# Recognizing a strand and its flanking helices on a Methanoregula effector-binding domain

A binder at this site has two kinds of chemistry to satisfy. The target's strands offer backbone groups that form hydrogen bonds only with a well-aligned partner, while the neighboring helices mix nonpolar side chains with charged ones. One small fold must fit both surfaces without stranding polar groups away from water.

The target is the effector-binding domain of a bacterial-type transcription activator from an unclassified Methanoregula.

Target sequence: MTEISIIEVPAMNVLGTRKTGSYTLIPELLLKVFSYARKKKLNVTGPPFFICHEISPEAVREANEKGTAVIEVAWPVAGPVKGTREIPVYVLPGGRMAHANPQRAVRNL

Starting minibinder, 63 residues: SSYEYFTVEFRNDKGKLLRFTIEFNKDEDGKLKNMRVEFDGDPEDKEEMKEAINKFLEIKLSQ

Predicted structure:
């Protein structure tokens, strides 16, 4: 049975960075940010993310091939934390989630 | 904003089950603003993150 509900997804405090390039940069940027957090003993509270700003398949392909993708990576952090100019602390906005969970949300490959 | 999400599971060449979740961030008009890809794996395993990212790109480019 499909069930629709509205949930509030909270805003999230993150330590992250942006760089223009190909998506192959994501693992190294994620690890760079994680290494900074570990060095500064910041409280990392969950799994990392990549934020994809290219929407259509065509935009993704072109940005990856030309190295023009906006690569945004982030790690959730808690407590009073201080980033750098290159690896700032910022808020990923929350929002309302108006979608079916837990039915068709999981895909097995 | 509202979100839709998929969880993707797949096995890598070493037989390990990897997982990531794609959250679709949409505006009030239903237009996609961005996608948030959450990795459920070892944060220090660069190869696993690379494998998850390649799977994400494969899926995205097949649309």
């Amino acid at each position: 049975m499909t069930e629709i509900s509205i949930i509030e997804v909270p805003a999230m405090n993150v330590l992250g960075t942006r760089k223009t390039g190909s998506y192959t940069l994501i693992p190294e940027l994620l690890l760079k940010v994680f290494s900074y957090a570990r060095k500064k003993k910041l409280n990392v509270t969950g799994p990392p993310f990549f934020i994809c700003h290219e929407i259509s398949p065509e935009a993704v392909r072109e940005a990856n091939e030309k190295g023009t993708a906006v690569i945004e990576v982030a790690w959730p952090v808690a407590g009073p934390v201080k980033g750098t100019r290159e690896i700032p602390v910022y808020v990923l906005p929350g929002g309302r989630m108006a979608h079916a969970n837990p039915q068709r949300a999981v895909r097995n490959l | 904003s509202s979100y839709e999400y998929f969880t993707v599971e797949f096995r890598n060449d070493k037989g390990k089950l990897l997982r990531f979740t794609i959250e679709f961030n949409k505006d009030e008009d239903g237009k996609l603003k961005n996608m948030r890809v959450e990795f459920d794996g070892d944060p220090e395993d660069k190869e696993e993150m690379k494998e998850a990212i390649n799977k994400f790109l494969e899926i995205k480019l097949s649309q």

All structures and binding outcomes here are predictions, with no experiment behind them.

At the start, Met35, Val37 and Phe39 in the binder's third strand pair through their backbones with target Cys52, Phe50 and Pro48, respectively. The binder's helix lies against the target's helices, and its first strand reaches target Met97 and Ala105. Each variant applies swaps to the running best binder and is compared with it.

## Variant 1

Glu4→Val in the first strand and Glu44→Asp in a loop give a large predicted loss. Binder Glu4 has no steady contact, whereas Glu44 rests on target Phe34 and forms a salt bridge with target Arg38. Aspartate keeps the charge with less reach, but the variant cannot be placed reliably, so the cause stays open.

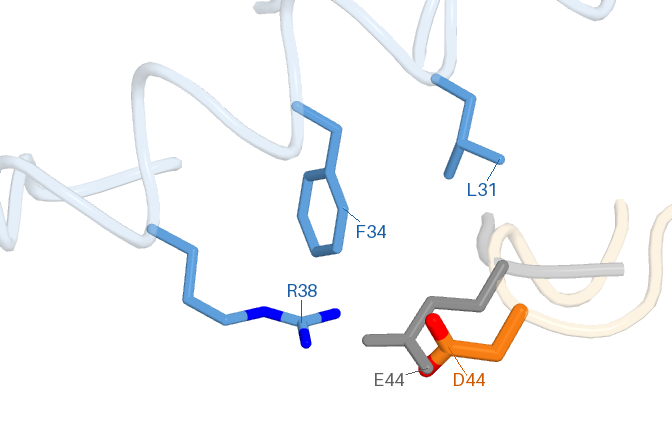
Glu44→Asp overlaid on the earlier pose near target Leu31, Phe34 and Arg38, with the old side chain gray, the new one orange and target residues blue. These views use one predicted model apiece and draw its polar contacts as dashes; the text follows the consensus of the predictions, so the two can differ.

## Variant 2

Glu44→Asp with Lys60→Leu in the helix is computed to be unfavorable. Binder Asp44 retains both partners, so the shorter acid can reach target Arg38. Binder Leu60 keeps target Val60 and adds Tyr23, but loses lysine's hydrogen bond to the backbone of target Ile55. That missing bond may matter, although the whole binder also shifts.

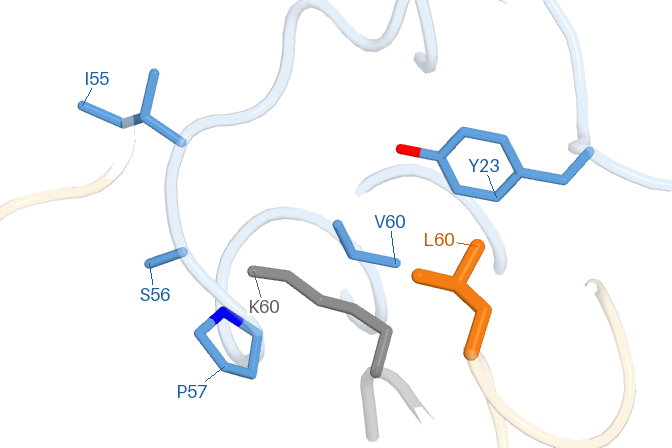
Lys60→Leu beside target Tyr23, Ile55 and Val60.

## Variant 3

With Val37→Ala and Glu38→Leu in the third strand, the modelled interaction gets much weaker. Binder Val37 normally covers target Phe50, and Glu38 lies against target Pro47 and Phe49. No dependable arrangement emerges for the variant. Alanine offers less nonpolar surface and favors strands less than valine, a plausible cost that cannot be separated from the leucine's effect.

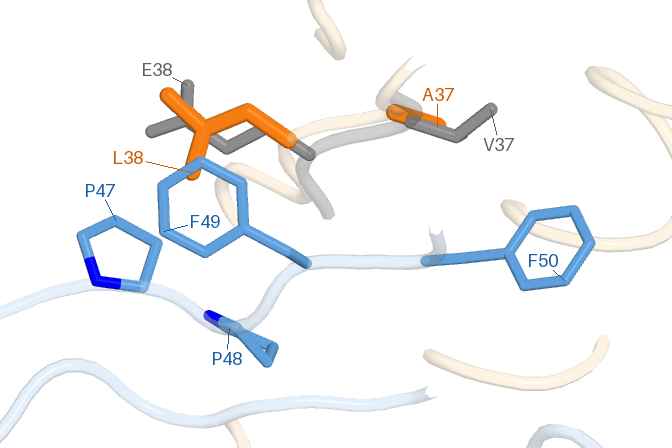
Val37→Ala and Glu38→Leu along target Pro47 to Phe50.

## Variant 4

Tyr5→Ile and Thr7→Glu in the first strand, Glu23→Gln in the second and Lys60→Tyr in the helix are predicted to strengthen binding. Binder Tyr60 preserves the hydrogen bond to the target's Ile55 backbone and extends its packing from target Val60 to Ser56 and Pro57. Tyrosine plausibly suits this spot because it combines a broad ring with a donor group, which leucine lacks.

Binder Glu7 keeps the backbone pairing with target Ala105, adding another with Gln103 and a salt bridge with Arg104. Binder Ile5 gives up packing against target Met97 and Ala105, and the new glutamine only grazes that methionine. No single swap can be credited, and all four enter the running best.

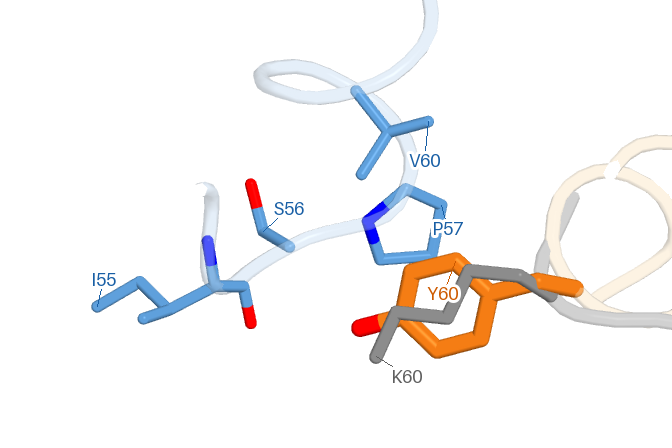
Lys60→Tyr beside target Ile55, Ser56, Pro57 and Val60.

## Variant 5

Val37→Trp, Phe39→Ile, Ile59→Glu and Tyr60→Ile are expected to reduce affinity sharply. The binder has no reliable placement afterward. It loses the Phe39 ring that lies among target Leu30, Pro48, Phe49 and Phe50, along with the hydroxyl at binder position 60. Tryptophan may also crowd target Phe50, while glutamate replaces a helix side chain that touches target Arg107.

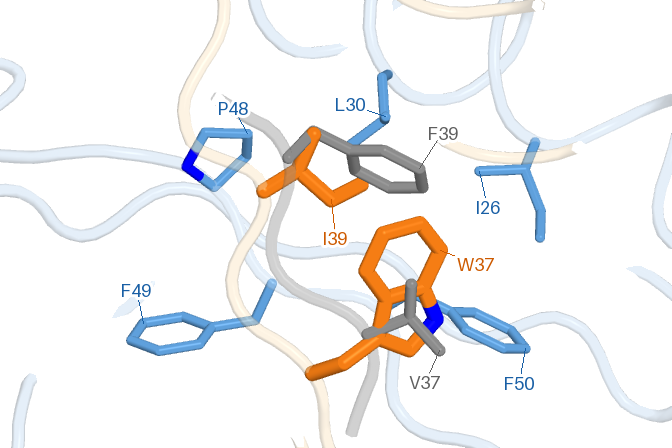
Phe39→Ile and Val37→Trp near target Ile26, Leu30 and Pro48 to Phe50.

## Variant 6

Leu32→Gly in a loop and Glu38→Gln bring a predicted loss. Binder Gln38 keeps target Phe49 and gains a hydrogen bond to the target's Pro47 backbone, but glycine scarcely reaches target Ile55, which leucine covers. The salt bridge from binder Glu7 to target Arg104 also disappears. These losses appear to outweigh the new bond.

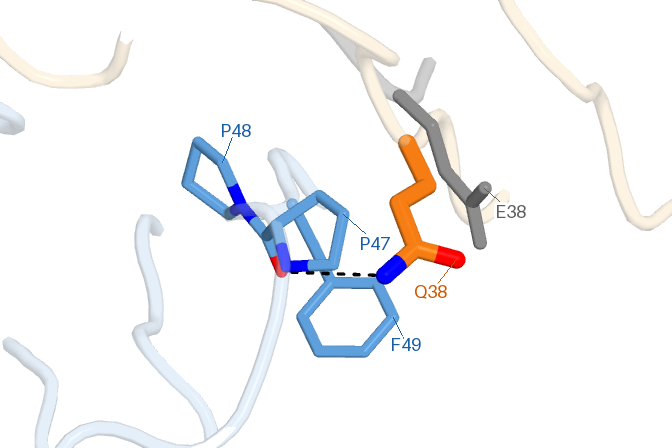
Glu38→Gln beside target Pro47, Pro48 and Phe49.

## Variant 7

Glu9→Met, Gln23→Ile, Glu38→Asn and Phe39→Trp, spread across three strands, are computed to be strongly unfavorable. The binder docks differently. Its position 9 leaves target Arg104 and Arg107 and pairs with target Phe50 and Cys52, the third strand's former partners. Binder Trp39 and Ile23 have no steady contact, and Asn38 has only glancing ones. The new pairing seems a poor substitute for the old.

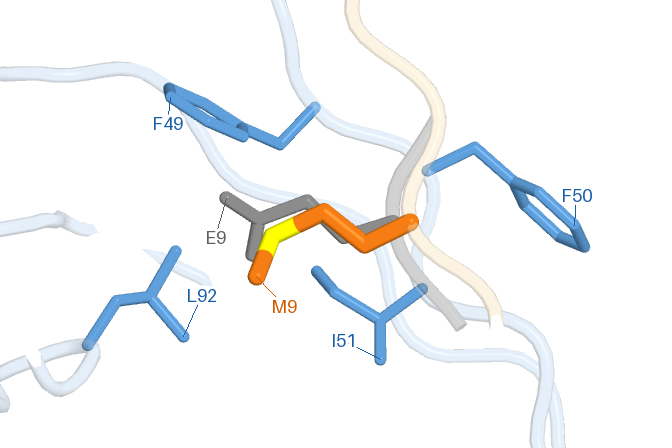
Glu9→Met, with the old binder overlaid on the new pose, near target Phe49, Phe50, Ile51 and Leu92.

## Variant 8

Tyr3→Val in the first strand and Arg36→Ile in the third are expected to enhance affinity. Binder Arg36 touches only target Phe49, whereas Ile36 meets both Phe49 and Ile51. A branched, strand-favoring hydrocarbon is a natural match for these two nonpolar side chains, which project from the same face of the target strand.

Binder Val3 keeps target Met97 but gives up Ala98 and His99. Elsewhere, binder Phe39 gains target Ile26, and binder Tyr60 adds a hydrogen bond to the target's Ser56 backbone. The swaps' separate contributions are unknown, and both join the running best.

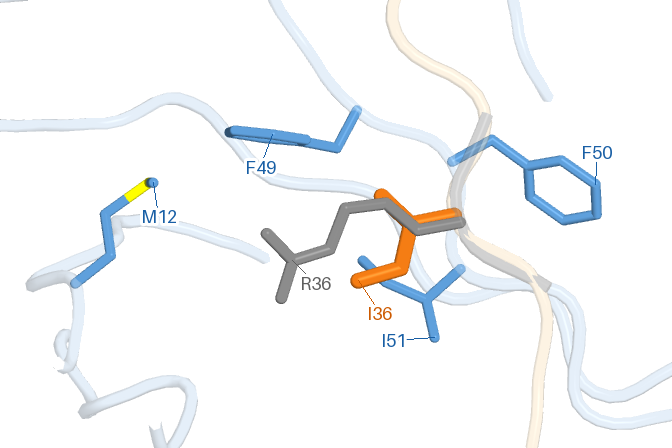
Arg36→Ile beside target Met12, Phe49, Phe50 and Ile51.

## Variant 9

Val3→Tyr, Phe20→Leu, Gln23→Glu and Ile36→Arg make the modelled interaction weaker. The restored arginine loses target Ile51, and the restored tyrosine touches only target Met97, as valine does. Binder positions 20 and 23 have no steady contact before or after. This fits a preference for isoleucine at binder position 36 without isolating it.

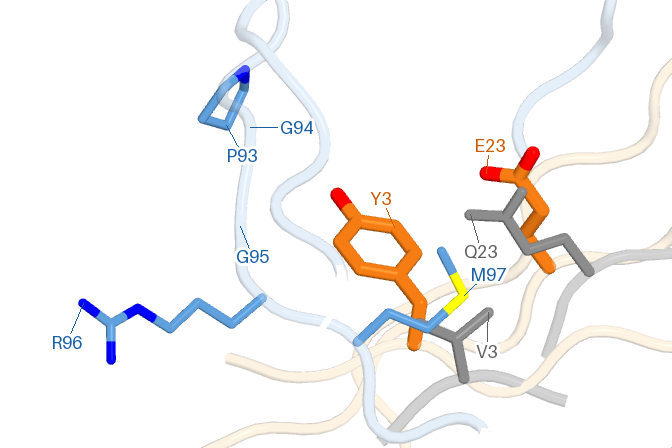
Val3→Tyr and Gln23→Glu near target Pro93 to Met97.

## Variant 10

In the helix, Ile53→Ala and Leu61→Glu are predicted to weaken binding substantially. Binder Ala53 keeps target Ile26 but loses Pro27, while binder Glu61 keeps target Val60 and Arg61 but loses Pro57. The acid forms no salt bridge with that arginine. Poorer nonpolar cover of the two prolines is a likely cost.

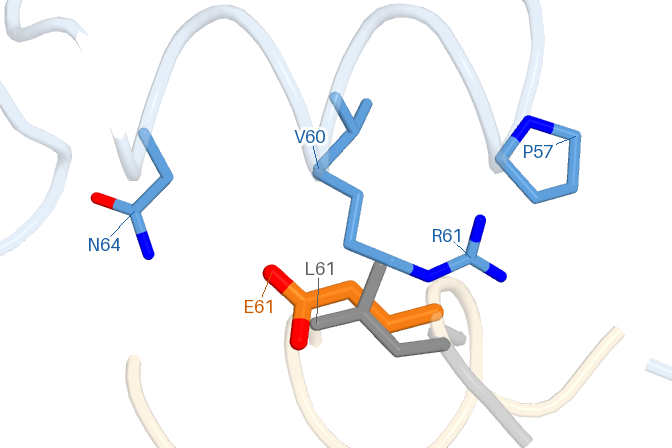
Leu61→Glu beside target Pro57, Val60, Arg61 and Asn64.

## Variant 11

For Arg11→Gln, Val37→Tyr, Lys46→Tyr and Lys55→Tyr, the predicted loss is large. Binder Arg11 and Lys55 have little or no contact, but Lys46 lies along target Pro27, Glu28 and Leu31, where its flexible chain and positive charge may both help. Rings here or against target Phe50 could be hard to accommodate, though the variant's placement is too uncertain to tell.

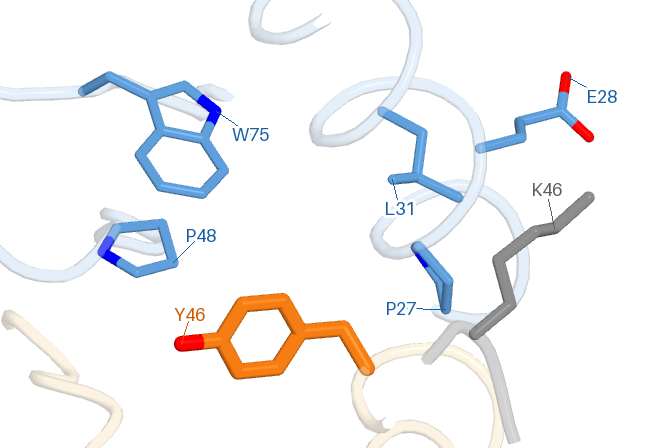
Lys46→Tyr overlaid on the earlier pose near target Pro27, Glu28 and Leu31.

## Variant 12

Phe6→Thr, Glu9→Thr, Met35→Tyr and Glu38→Asp are computed to be highly unfavorable. No trustworthy complex results. Binder Met35 fits against target Cys52, where a rigid ring might disrupt backbone pairing. However, the replaced glutamates also touch the target, at Val106 and at Pro47 and Phe49, so several causes are possible.

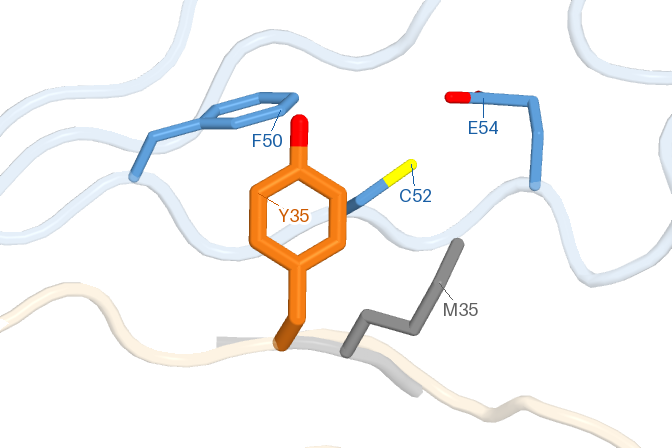
Met35→Tyr overlaid on the earlier pose near target Phe50, Cys52 and Glu54.

## Variant 13

Phe6→Asn in the first strand and Met49→Glu in the helix are expected to reduce affinity greatly. Binder position 6 stays peripheral, just brushing target Gln103. Binder Glu49 touches target Pro27 and Leu30, as methionine does, but brings a charge to this nonpolar patch. The cost of stripping water from a carboxylate could explain why the same contacts serve less well.

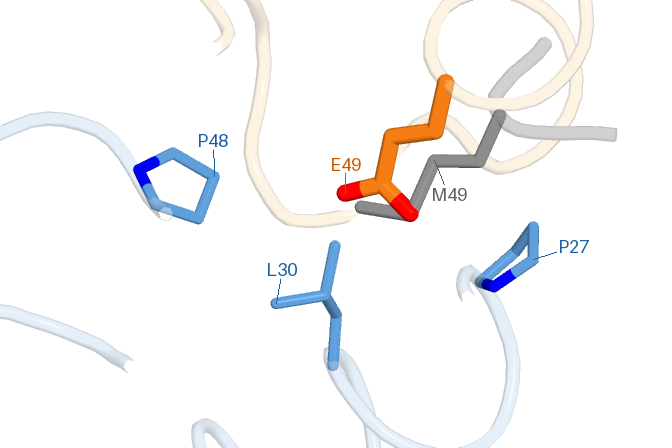
Met49→Glu beside target Pro27, Leu30 and Pro48.

## Variant 14

With Met35→Tyr and Met49→Thr, the modelled interaction becomes far weaker. The binder's position is unresolved. Tyrosine may be too bulky against target Cys52, and threonine may be too short and polar for target Pro27 and Leu30. Threonine also suits helices less well than methionine.

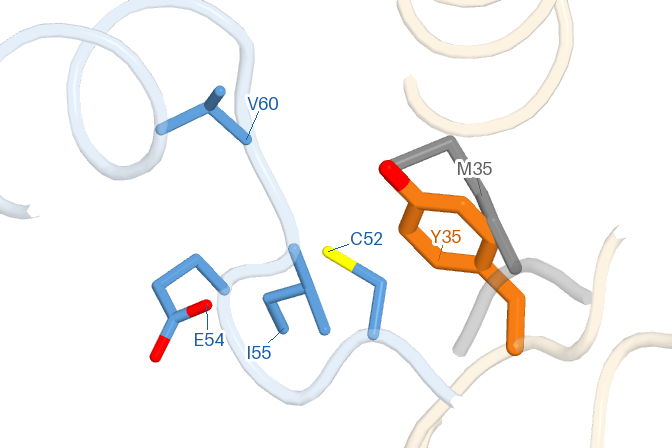
Met35→Tyr near target Cys52, Glu54, Ile55 and Val60.

## Variant 15

Phe6→Met, Phe10→Gly, Met35→Leu and Phe39→Tyr produce a steep predicted loss. Binder Leu35 and Tyr39 retain their backbone hydrogen bonds, and Gly10 adds one with target Arg107. Yet leucine no longer packs against target Cys52, and tyrosine loses target Ile26, Leu30 and Phe50, perhaps because its hydroxyl is ill suited to that nonpolar pocket. Backbone pairing alone appears insufficient.

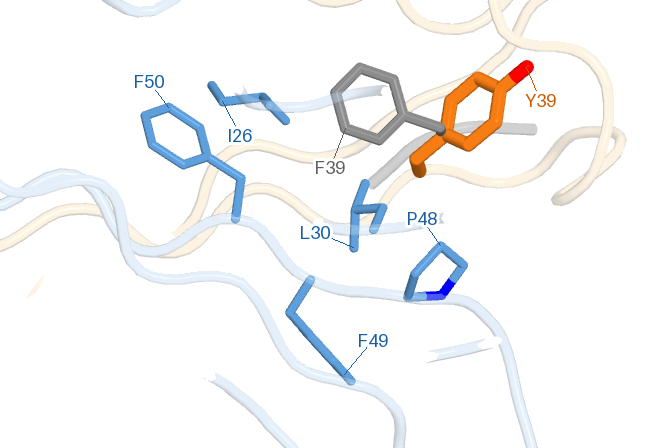
Phe39→Tyr near target Ile26, Leu30 and Pro48 to Phe50.

## Variant 16

Leu17→Tyr, Val37→Thr, Glu44→Asp and Ile53→Leu are predicted to weaken binding severely. Threonine resembles valine in shape but would bring a hydroxyl to target Phe50, and leucine changes the branching that faces target Ile26 and Pro27. Without a credible bound arrangement, these effects cannot be distinguished from shortening the acid or replacing the binder's noncontacting Leu17.

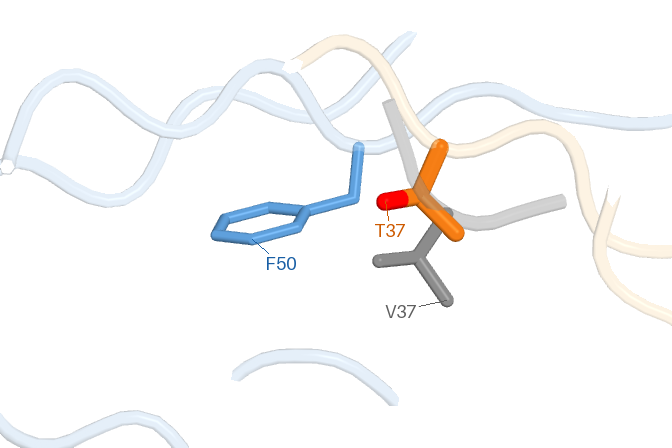
Val37→Thr beside target Phe50.

## Variant 17

Val8→Met in the first strand and Ile59→Leu in the helix are computed to be very unfavorable. Neither position touches the target steadily in the running best or the variant, so direct contacts do not explain the result. Binder Phe39 loses packing against target Ile26 and Pro48, which may reflect a change transmitted through the binder's own fold.

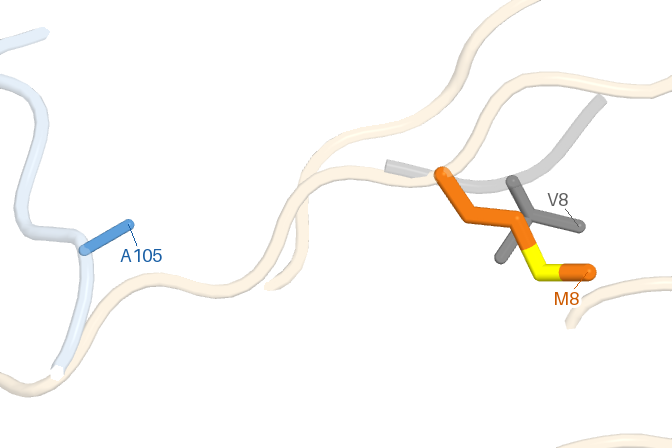
Val8→Met near target Ala105.

## Variant 18

Ile36→Val and Lys46→Glu make the modelled interaction much weaker. The binder shifts, and neither new residue holds a steady contact. Valine offers one carbon less to target Phe49 and Ile51, while glutamate could be repelled by target Glu28, formerly the lysine's neighbor. Either might drive the displacement.

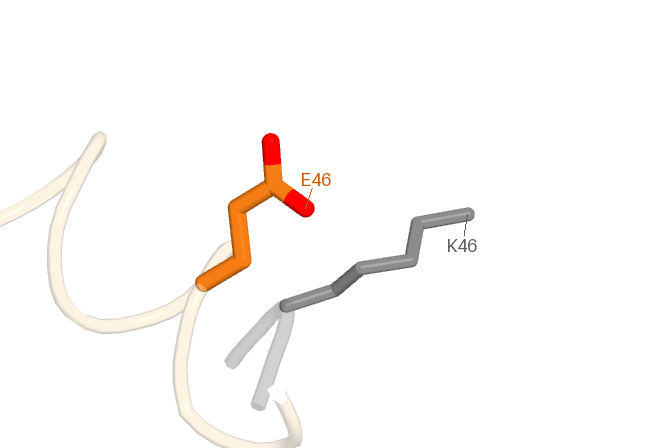
Lys46→Glu, with the old binder overlaid on the new pose and no target residue near enough to draw.

## Variant 19

Glu9→Val and Leu17→Asn, in the first and second strands, are expected to reduce affinity markedly. Binder position 9 loses target Val106, while binder position 17 remains out of contact. The pose moves, separating binder Phe39 from target Ile26 and binder Met49 from target Leu30. The one local loss hardly explains this, so altered sheet packing is a possibility.

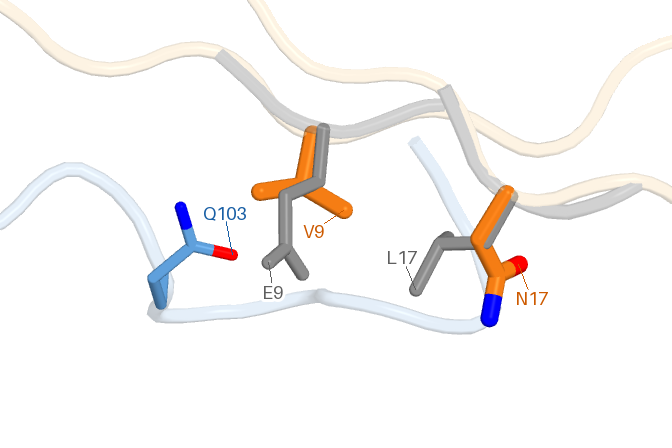
Glu9→Val and Leu17→Asn, with the old binder overlaid on the new pose, near target Gln103.

## The resulting design

Variant 8 is the overall best, with a large predicted gain over the start. It carries Tyr5→Ile, Thr7→Glu, Glu23→Gln and Lys60→Tyr from variant 4, plus Tyr3→Val and Arg36→Ile.

Final sequence: SSVEIFEVEFRNDKGKLLRFTIQFNKDEDGKLKNMIVEFDGDPEDKEEMKEAINKFLEIYLSQ

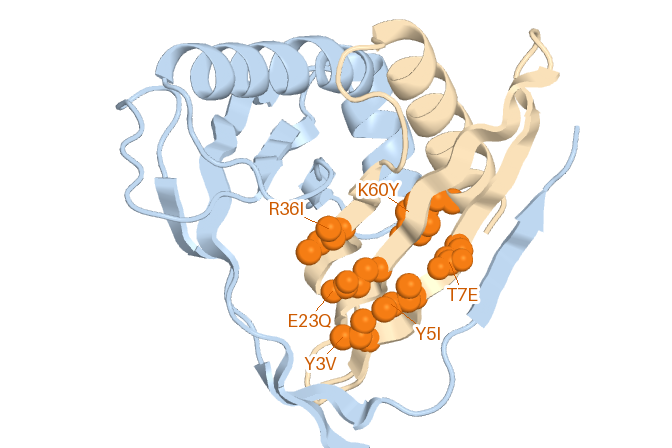
The final complex, with the target pale blue, the binder pale orange and side chains that differ from the start as orange spheres.

## What this target wants

The predictions favor a binder strand that pairs with target Pro48, Phe50 and Cys52 and backs those bonds with closely fitted nonpolar side chains. On the binder, that means flexible methionine at 35, branched isoleucine at 36, compact valine at 37 and phenylalanine at 39.

In the binder's helix, they favor nonpolar Met49, Ile53 and Leu61, with Tyr60 supplying both packing and hydrogen bonds around target Ile55 and Ser56. Charges fit where they have complementary neighbors: binder Glu44 by target Arg38, and binder Lys46 by target Glu28.

Because the swaps come in groups, each preference is an inference. The predictions argue against acids at binder positions 46, 49 and 61, a ring at 35, smaller, polar or aromatic replacements at 37, and even close relatives of phenylalanine at 39. They also favor caution away from the interface, where conservative swaps can accompany a large computed loss.